# An antibody against an integrase N-terminal domain

A tyrosine near the start of the target chain sits at the heart of this site, where loops from both antibody chains meet it. The target is an AP2-like integrase N-terminal domain-containing protein from Streptosporangiaceae, and the binder is an antibody Fv. Every structure and binding effect here is a plausible estimate from structure prediction, and none has been measured.

Target: MNLSYDVKLWEIKRNQSSKAPSYVVRWAVGRKERSRSFRTKALAESFLSDLRQAAKRGEAFDIDTGLPVSIAQSKKT

Starting antibody: VH: EVQLVESGGGLVQPGGSLRLSCAASGFTISDNDISWVRQAPGKGLEWVSLITRFGNTYYADSVKGRFIISRDNSKNTLYLQMNSLRAEDTAVYYCARDNDHLAMDVWGQGTTVTVSS VL: DIQLTQSPSFLSASVGDRVTITCRASQGIGYLLAWYQQKPGKAPKLLIYGASNLQSGVPSRFSGSGSGTEFKLTISSLQPEDFATYYCQQVLRVIGNTFGQGTRLEIK

Predicted starting complex, target first:
């Protein structure tokens, strides 16, 4: 298991597509970049807020999932 | 050979300032997460501060607002600027590098800070 | 904040004994625990990371176990060089990154 406290978060980017807009959260843990798309700005903001709060409290992130360990381990179903 | 060497400890009066250095060899300091850990005489280990590869910094509540962790990548050296020092800051100060499981696998020998009237 | 409590705080044992030191966390930390050995006047030395992984160069008589809130360090046959103070550390959160209070292991 590869872990890091080293987290970088970017502003949400709105992608306008031919069918529907999406809202992309981009972040990095250590040297590994991640992205996740959401149908609404509210969903993207909620997800980014969770990552930001975990990073602010110095929580360990799993480099392989890109998620805080507490969120990654609790989401096992 | 991977090594960390602390320096800059000494005797200082309460309210004074001191800057500790941690020189790294055998690895690049900016590629690693590195902490300061202290140990008061006869007491246990206390984590103090961390700087990550991206330069994010974290502090223990007991030192937040008084201590500043930084690094100079051209000198491969970590620093701890300690301001508004108190008697309870008296300790041996170590720098330590995290492994990929966030355990501290490389430690320096420590440098002693004494805060006394 | 996450608090770590080691038991016992002090242990007297003989060469050849099997020794177990316990670290209990105030909340679940998964496997995110490390163990260190420290001798007087020396820096700590990493023994175990991730609750049960033996650090390179550490003798196989040292082992770690546990998850969640209760963790153990075991020395299967105590050697003269093992008399030291032992610390656990949780690494789930660096803020409040708390070492246990230590267990001093002395010769009987």
């Amino acid at each position: 298991m590869n872990l890091s406290y080293d987290v970088k978060l970017w502003e949400i980017k709105r992608n306008q597509s031919s069918k529907a807009p999406s809202y992309v959260v981009r972040w990095a843990v250590g040297r590994k970049e991640r992205s996740r798309s959401f149908r609404t700005k509210a969903l993207a903001e909620s997800f980014l807020s969770d990552l930001r709060q975990a990073a602010k409290r110095g929580e360990a992130f799993d480099i392989d999932t890109g998620l805080p360990v507490s969120i990654a381990q609790s989401k096992k179903t | 050979e991977v090594q960390l060497v602390e320096s800059g400890g000494g005797l200082v009066q309460p309210g004074g300032s001191l800057r500790l250095s941690c020189a790294a060899s055998g690895f690049t300091i900016s590629d690693n997460d590195i902490s300061w850990v202290r140990q008061a005489p006869g007491k246990g280990l206390e984590w103090v501060s961390l700087i990550t590869r991206f330069g994010n910094t974290y502090y223990a509540d007991s030192v937040k607002g008084r201590f500043i962790i930084s690094r100079d990548n051209s000198k491969n050296t970590l620093y701890l600027q300690m301001n508004s020092l108190r008697a309870e800051d008296t300790a041996v100060y170590y720098c330590a590098r995290d492994n990929d499981h966030l355990a501290m696998d490389v430690w320096g020998q420590g440098t002693t800070v004494t805060v006394s009237s | 904040d996450i608090q770590l409590t080691q038991s016992p705080s002090f242990l007297s044992a003989s060469v050849g004994d099997r020794v177990t030191i316990t670290c209990r966390a105030s909340q679940g930390i998964g496997y995110l625990l490390a163990w260190y050995q420290q001798k007087p006047g020396k820096a700590p030395k990493l023994l175990i990371y991730g609750a049960s992984n033996l650090q390179s160069g550490v003798p196989s008589r040292f082992s770690g176990s546990g998850s969640g809130t209760e963790f153990k360090l075991t020395i299967s046959s105590l050697q003269p060089e093992d008399f030291a103070t032992y610390y656990c550390q949780q690494v789930l959160r660096v803020i409040g990154n708390t070492f246990g209070q230590g267990t001093r292991l002395e010769i009987k």

Numbering runs sequentially along each chain, without an antibody numbering scheme. The tyrosine, target Y5, lies in an N-terminal loop spanning M1 to D6. The site also includes target G30 and R31, a stretch from K56 to A60, and a helix carrying V69, S70 and Q73. Each variant is compared with the working design, the best one so far.

## The heavy-chain loops and the target's N-terminus

The first variant makes three heavy-chain substitutions: I to V at position 29, F to L at 54 and Y to F at 58. It is predicted to bind better and becomes the working design. Position 29 has no stable contact either way. L54 stays against target D6 and G30, trading K8 and A28 for R31. Without its hydroxyl, F58 loses a hydrogen bond to the target A55 backbone but now rests against Y5. That ring contact may help, though no substitution can take sole credit.

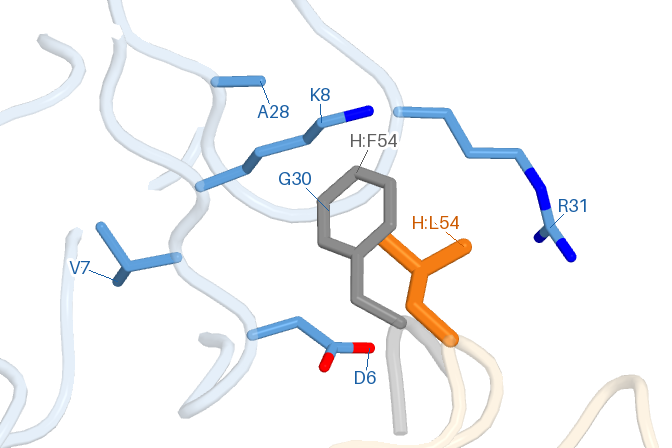
Heavy-chain F to L at position 54 near target D6, G30 and R31, with the old side chain gray, the new one orange and the target blue. The close-ups each come from a single predicted structure, whose polar contacts are dashed; the text goes by what most predictions agree on, which may be fewer bonds.

With H to L at heavy-chain position 101, computed binding drops sharply. The histidine lies against target M1 and hydrogen-bonds to its backbone, which a leucine side chain cannot do. That loss may be the cause, but the variant has no reliable pose to inspect.

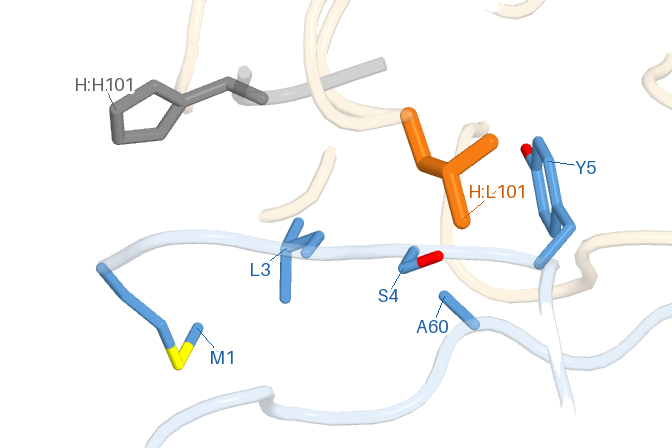
Heavy-chain H to L at position 101, overlaid on the earlier pose near target M1 and L3.

Next come heavy-chain V to I at position 29 and L to F at 54, with light-chain I to P at 95. The variant scores far below the working design. The heavy-chain reversions leave their contacts unchanged, while P95 loses isoleucine's faint touch on target K56, R57 and G58. Proline may constrain the loop unfavorably, but it is not tested alone.

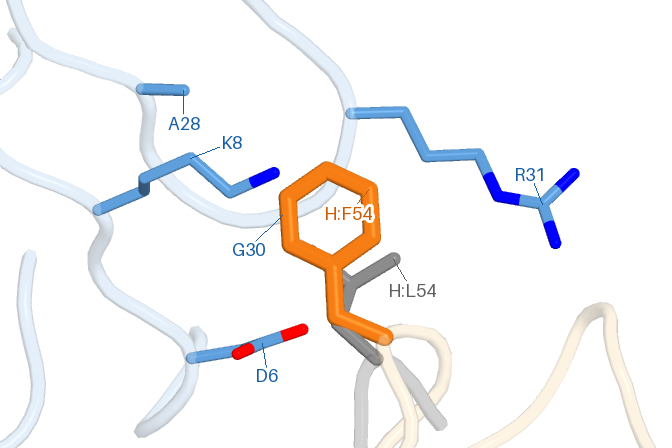
Heavy-chain L to F at position 54, with target D6, G30 and R31.

## The light chain and the target helix

Three light-chain substitutions, G to D at position 30, L to D at 32 and I to P at 95, are together predicted to be strongly deleterious. No dependable pose emerges. Beforehand, G30 grazes target Q73 and L32 nestles against L3 and V69. A charged aspartate probably suits that greasy patch poorly, although either of the other substitutions could also be responsible.

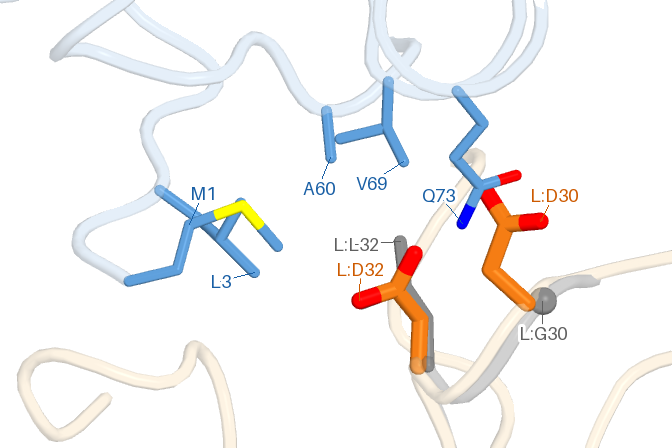
Light-chain G to D at position 30 and L to D at 32, overlaid on the earlier pose near target L3, V69 and Q73.

G to Y at light-chain position 30 raises computed binding and is carried forward into the working design. Where glycine only brushes target Q73, tyrosine lies along V69, S70 and Q73. Its broad ring probably covers helix surface that glycine leaves open. The gain comes despite heavy-chain L54 losing its backbone hydrogen bond to target D6.

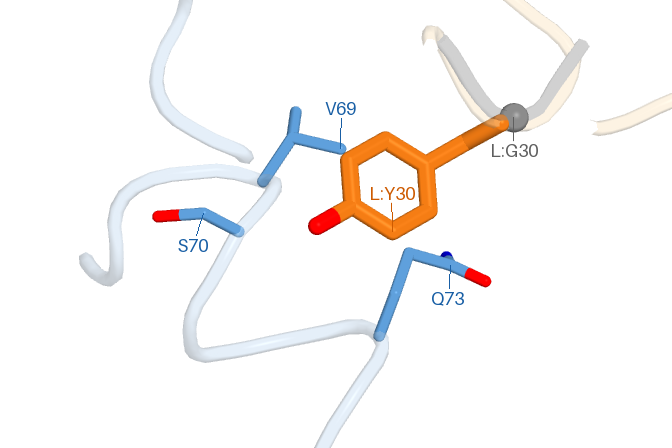
Light-chain G to Y at position 30, with target V69, S70 and Q73.

## Around target Y5 and D6

The next variant combines heavy-chain L to F at position 50, R to Y at 53 and F to L at 58, and is predicted to bind much worse. F50 still meets target Y5, and Y53 settles against R31, which the arginine hardly reached. L58, however, leaves Y5 and only skims G58. Losing that ring contact or crowding position 50 could each contribute.

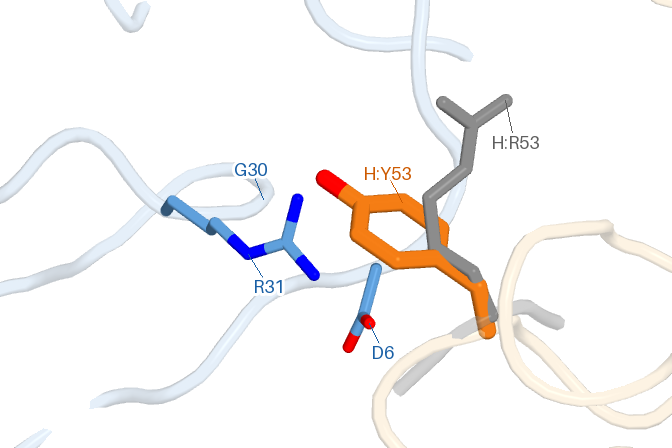
Heavy-chain R to Y at position 53, with target D6, G30 and R31.

V to Q at light-chain position 91 scores below the working design. Both residues hydrogen-bond to target Y5 through their own backbone, so the contacts offer no clear explanation. A longer, polar side chain may simply fit less well here.

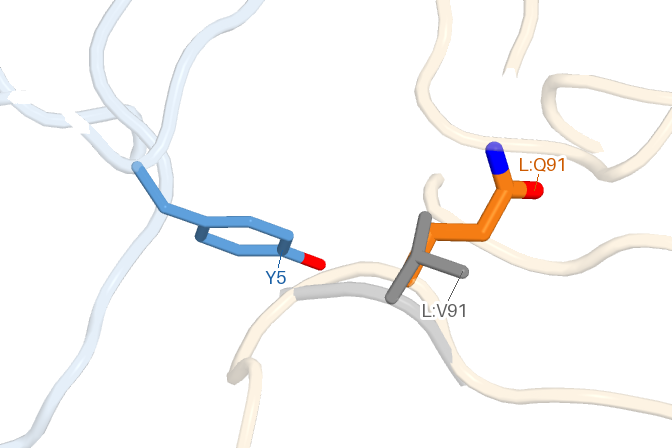
Light-chain V to Q at position 91, beside target Y5.

Computed binding falls steeply with T to N at heavy-chain position 52. Like threonine, asparagine touches and hydrogen-bonds to target D6, and heavy-chain D31 even gains a salt bridge to target R31. The contacts do not account for the drop, though threonine's compact, branched shape may matter.

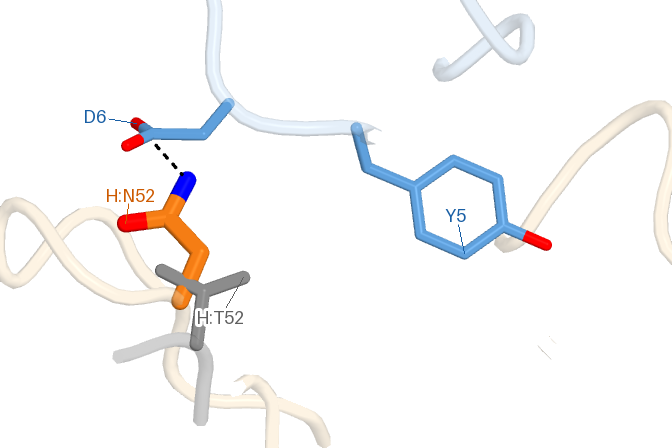
Heavy-chain T to N at position 52, with target Y5 and D6.

## The rim and its neighbors

Y to S at light-chain position 31 is predicted to be neutral, so the working design keeps its tyrosine. The ring rests on target M1, whereas serine makes no lasting contact. This touch at the tip of the target chain appears dispensable.

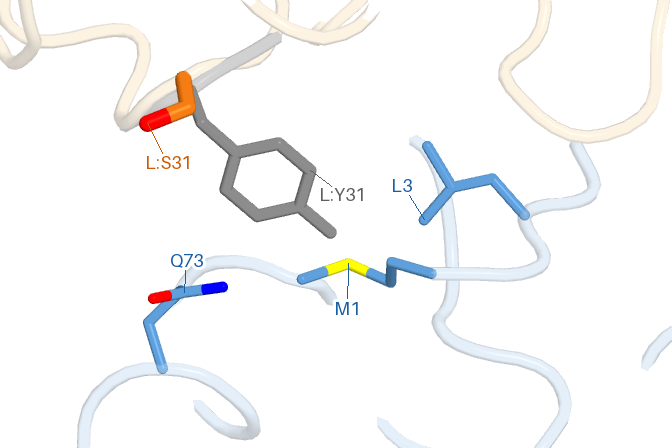
Light-chain Y to S at position 31, with target M1, L3 and Q73.

L to S at heavy-chain position 54 leaves computed binding about level, and leucine stays. Serine gives up packing against target D6, G30 and R31, but hydrogen-bonds to D6 through both side chain and backbone. Nearby, heavy-chain D31 pairs with target R31, while heavy-chain F58 slips off Y5. Polar gains plausibly offset the lost packing.

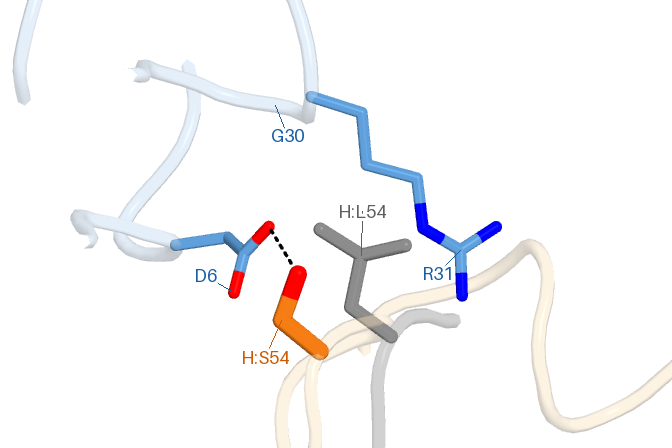
Heavy-chain L to S at position 54, with target D6, G30 and R31.

Heavy-chain T to L at position 52 and F to Q at 58, combined with light-chain L to F at 32, score far below the working design. L52 touches target Y5 and D6 but cannot supply threonine's hydrogen bond, and Q58 loses contact with Y5. F32 adds target M1 to its contacts with L3 and V69. The heavy-chain losses are plausible causes, but the effects cannot be separated.

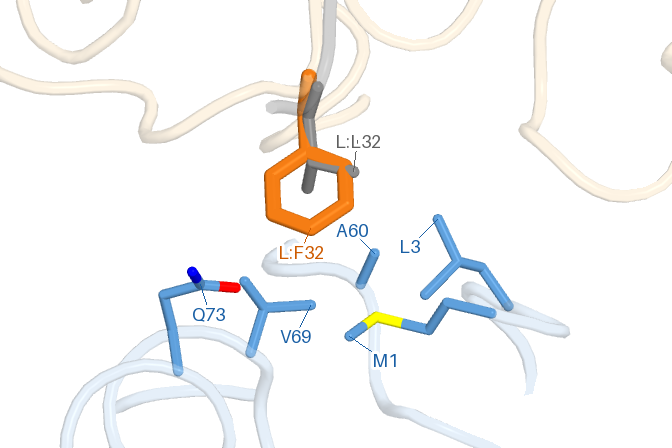
Light-chain L to F at position 32, with target M1, L3 and V69.

## The third loop of each chain

L to D at heavy-chain position 102 is predicted to bind far worse. The leucine packs against target L3 and Y5, and the aspartate variant yields no trustworthy pose. Burying a charge against those side chains is probably costly.

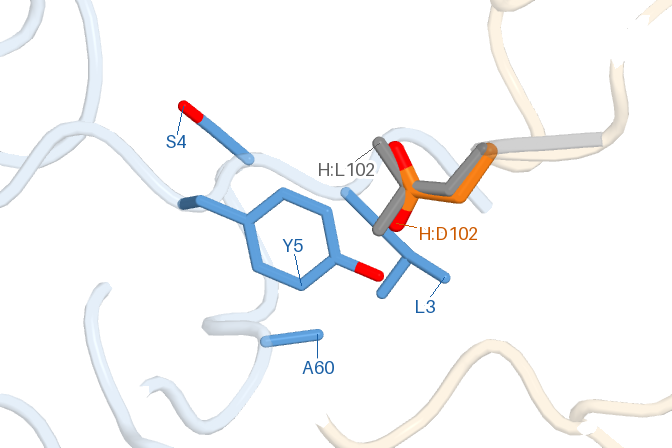
Heavy-chain L to D at position 102, overlaid on the earlier pose near target L3 and Y5.

Computed binding goes down with L to G at light-chain position 92. Glycine keeps the backbone hydrogen bond with target A60 and adds one to Y5, but loses leucine's packing against E59 and V69. Heavy-chain H101 also loses its bond to target M1. Backbone bonds apparently cannot replace the missing side chain.

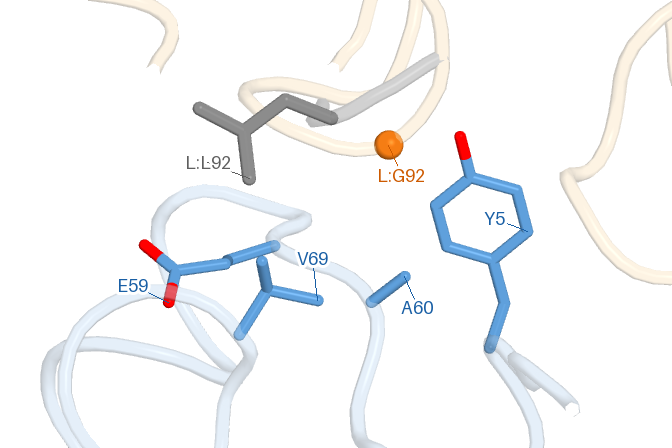
Light-chain L to G at position 92, with target Y5, E59, A60 and V69.

L to F at heavy-chain position 102 is predicted to be deleterious. The ring reaches target S4 and A60 as well as L3 and Y5, but heavy-chain D100 and H101 lose their hydrogen bonds to the target backbone. The extra bulk may push the loop out of place.

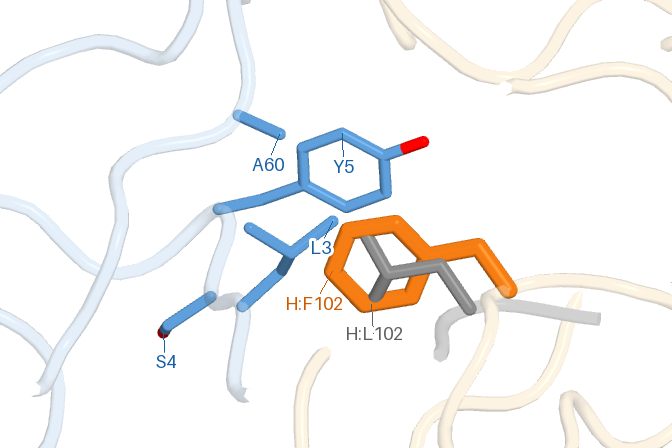
Heavy-chain L to F at position 102, with target L3, S4, Y5 and A60.

L to I at heavy-chain position 102 also scores below the working design. Isoleucine still meets target L3 and Y5, though heavy-chain D100 loses contact with N2. The contacts explain little, but alongside aspartate and phenylalanine, the result suggests that both greasiness and leucine's particular shape matter.

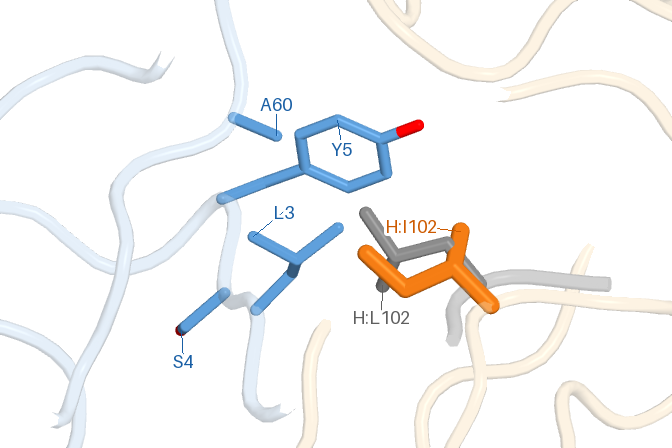
Heavy-chain L to I at position 102, with target L3, S4, Y5 and A60.

## What this target wants

The best design carries heavy-chain V29, L54 and F58 with light-chain Y30. It is predicted to bind far better than the start, with a confidently modelled interface.

Final antibody: VH: EVQLVESGGGLVQPGGSLRLSCAASGFTVSDNDISWVRQAPGKGLEWVSLITRLGNTFYADSVKGRFIISRDNSKNTLYLQMNSLRAEDTAVYYCARDNDHLAMDVWGQGTTVTVSS VL: DIQLTQSPSFLSASVGDRVTITCRASQGIYYLLAWYQQKPGKAPKLLIYGASNLQSGVPSRFSGSGSGTEFKLTISSLQPEDFATYYCQQVLRVIGNTFGQGTRLEIK

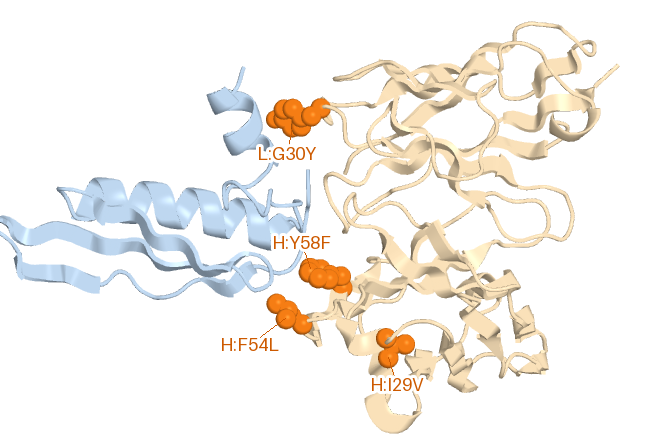
The final complex, with the target pale blue, the antibody pale orange and side chains that differ from the start as orange spheres.

The predictions favor a snug, nonpolar surround for target L3 and Y5, with leucine at heavy-chain 102 and, less certainly, phenylalanine at heavy-chain 58. They prefer histidine at heavy-chain 101 for the M1 backbone and threonine at heavy-chain 52 for D6. In the light chain, they favor tyrosine at 30 along the helix, valine at 91, and leucine at 92 against target E59 and V69. Light-chain 31 and heavy-chain 54 both tolerate serine.

The predictions argue against charge, extra bulk or altered branching at heavy-chain 102, and against removing the side chain at light-chain 92. Aspartates at light-chain 30 and 32 and proline at light-chain 95 also look risky, though they appear only in combined substitutions.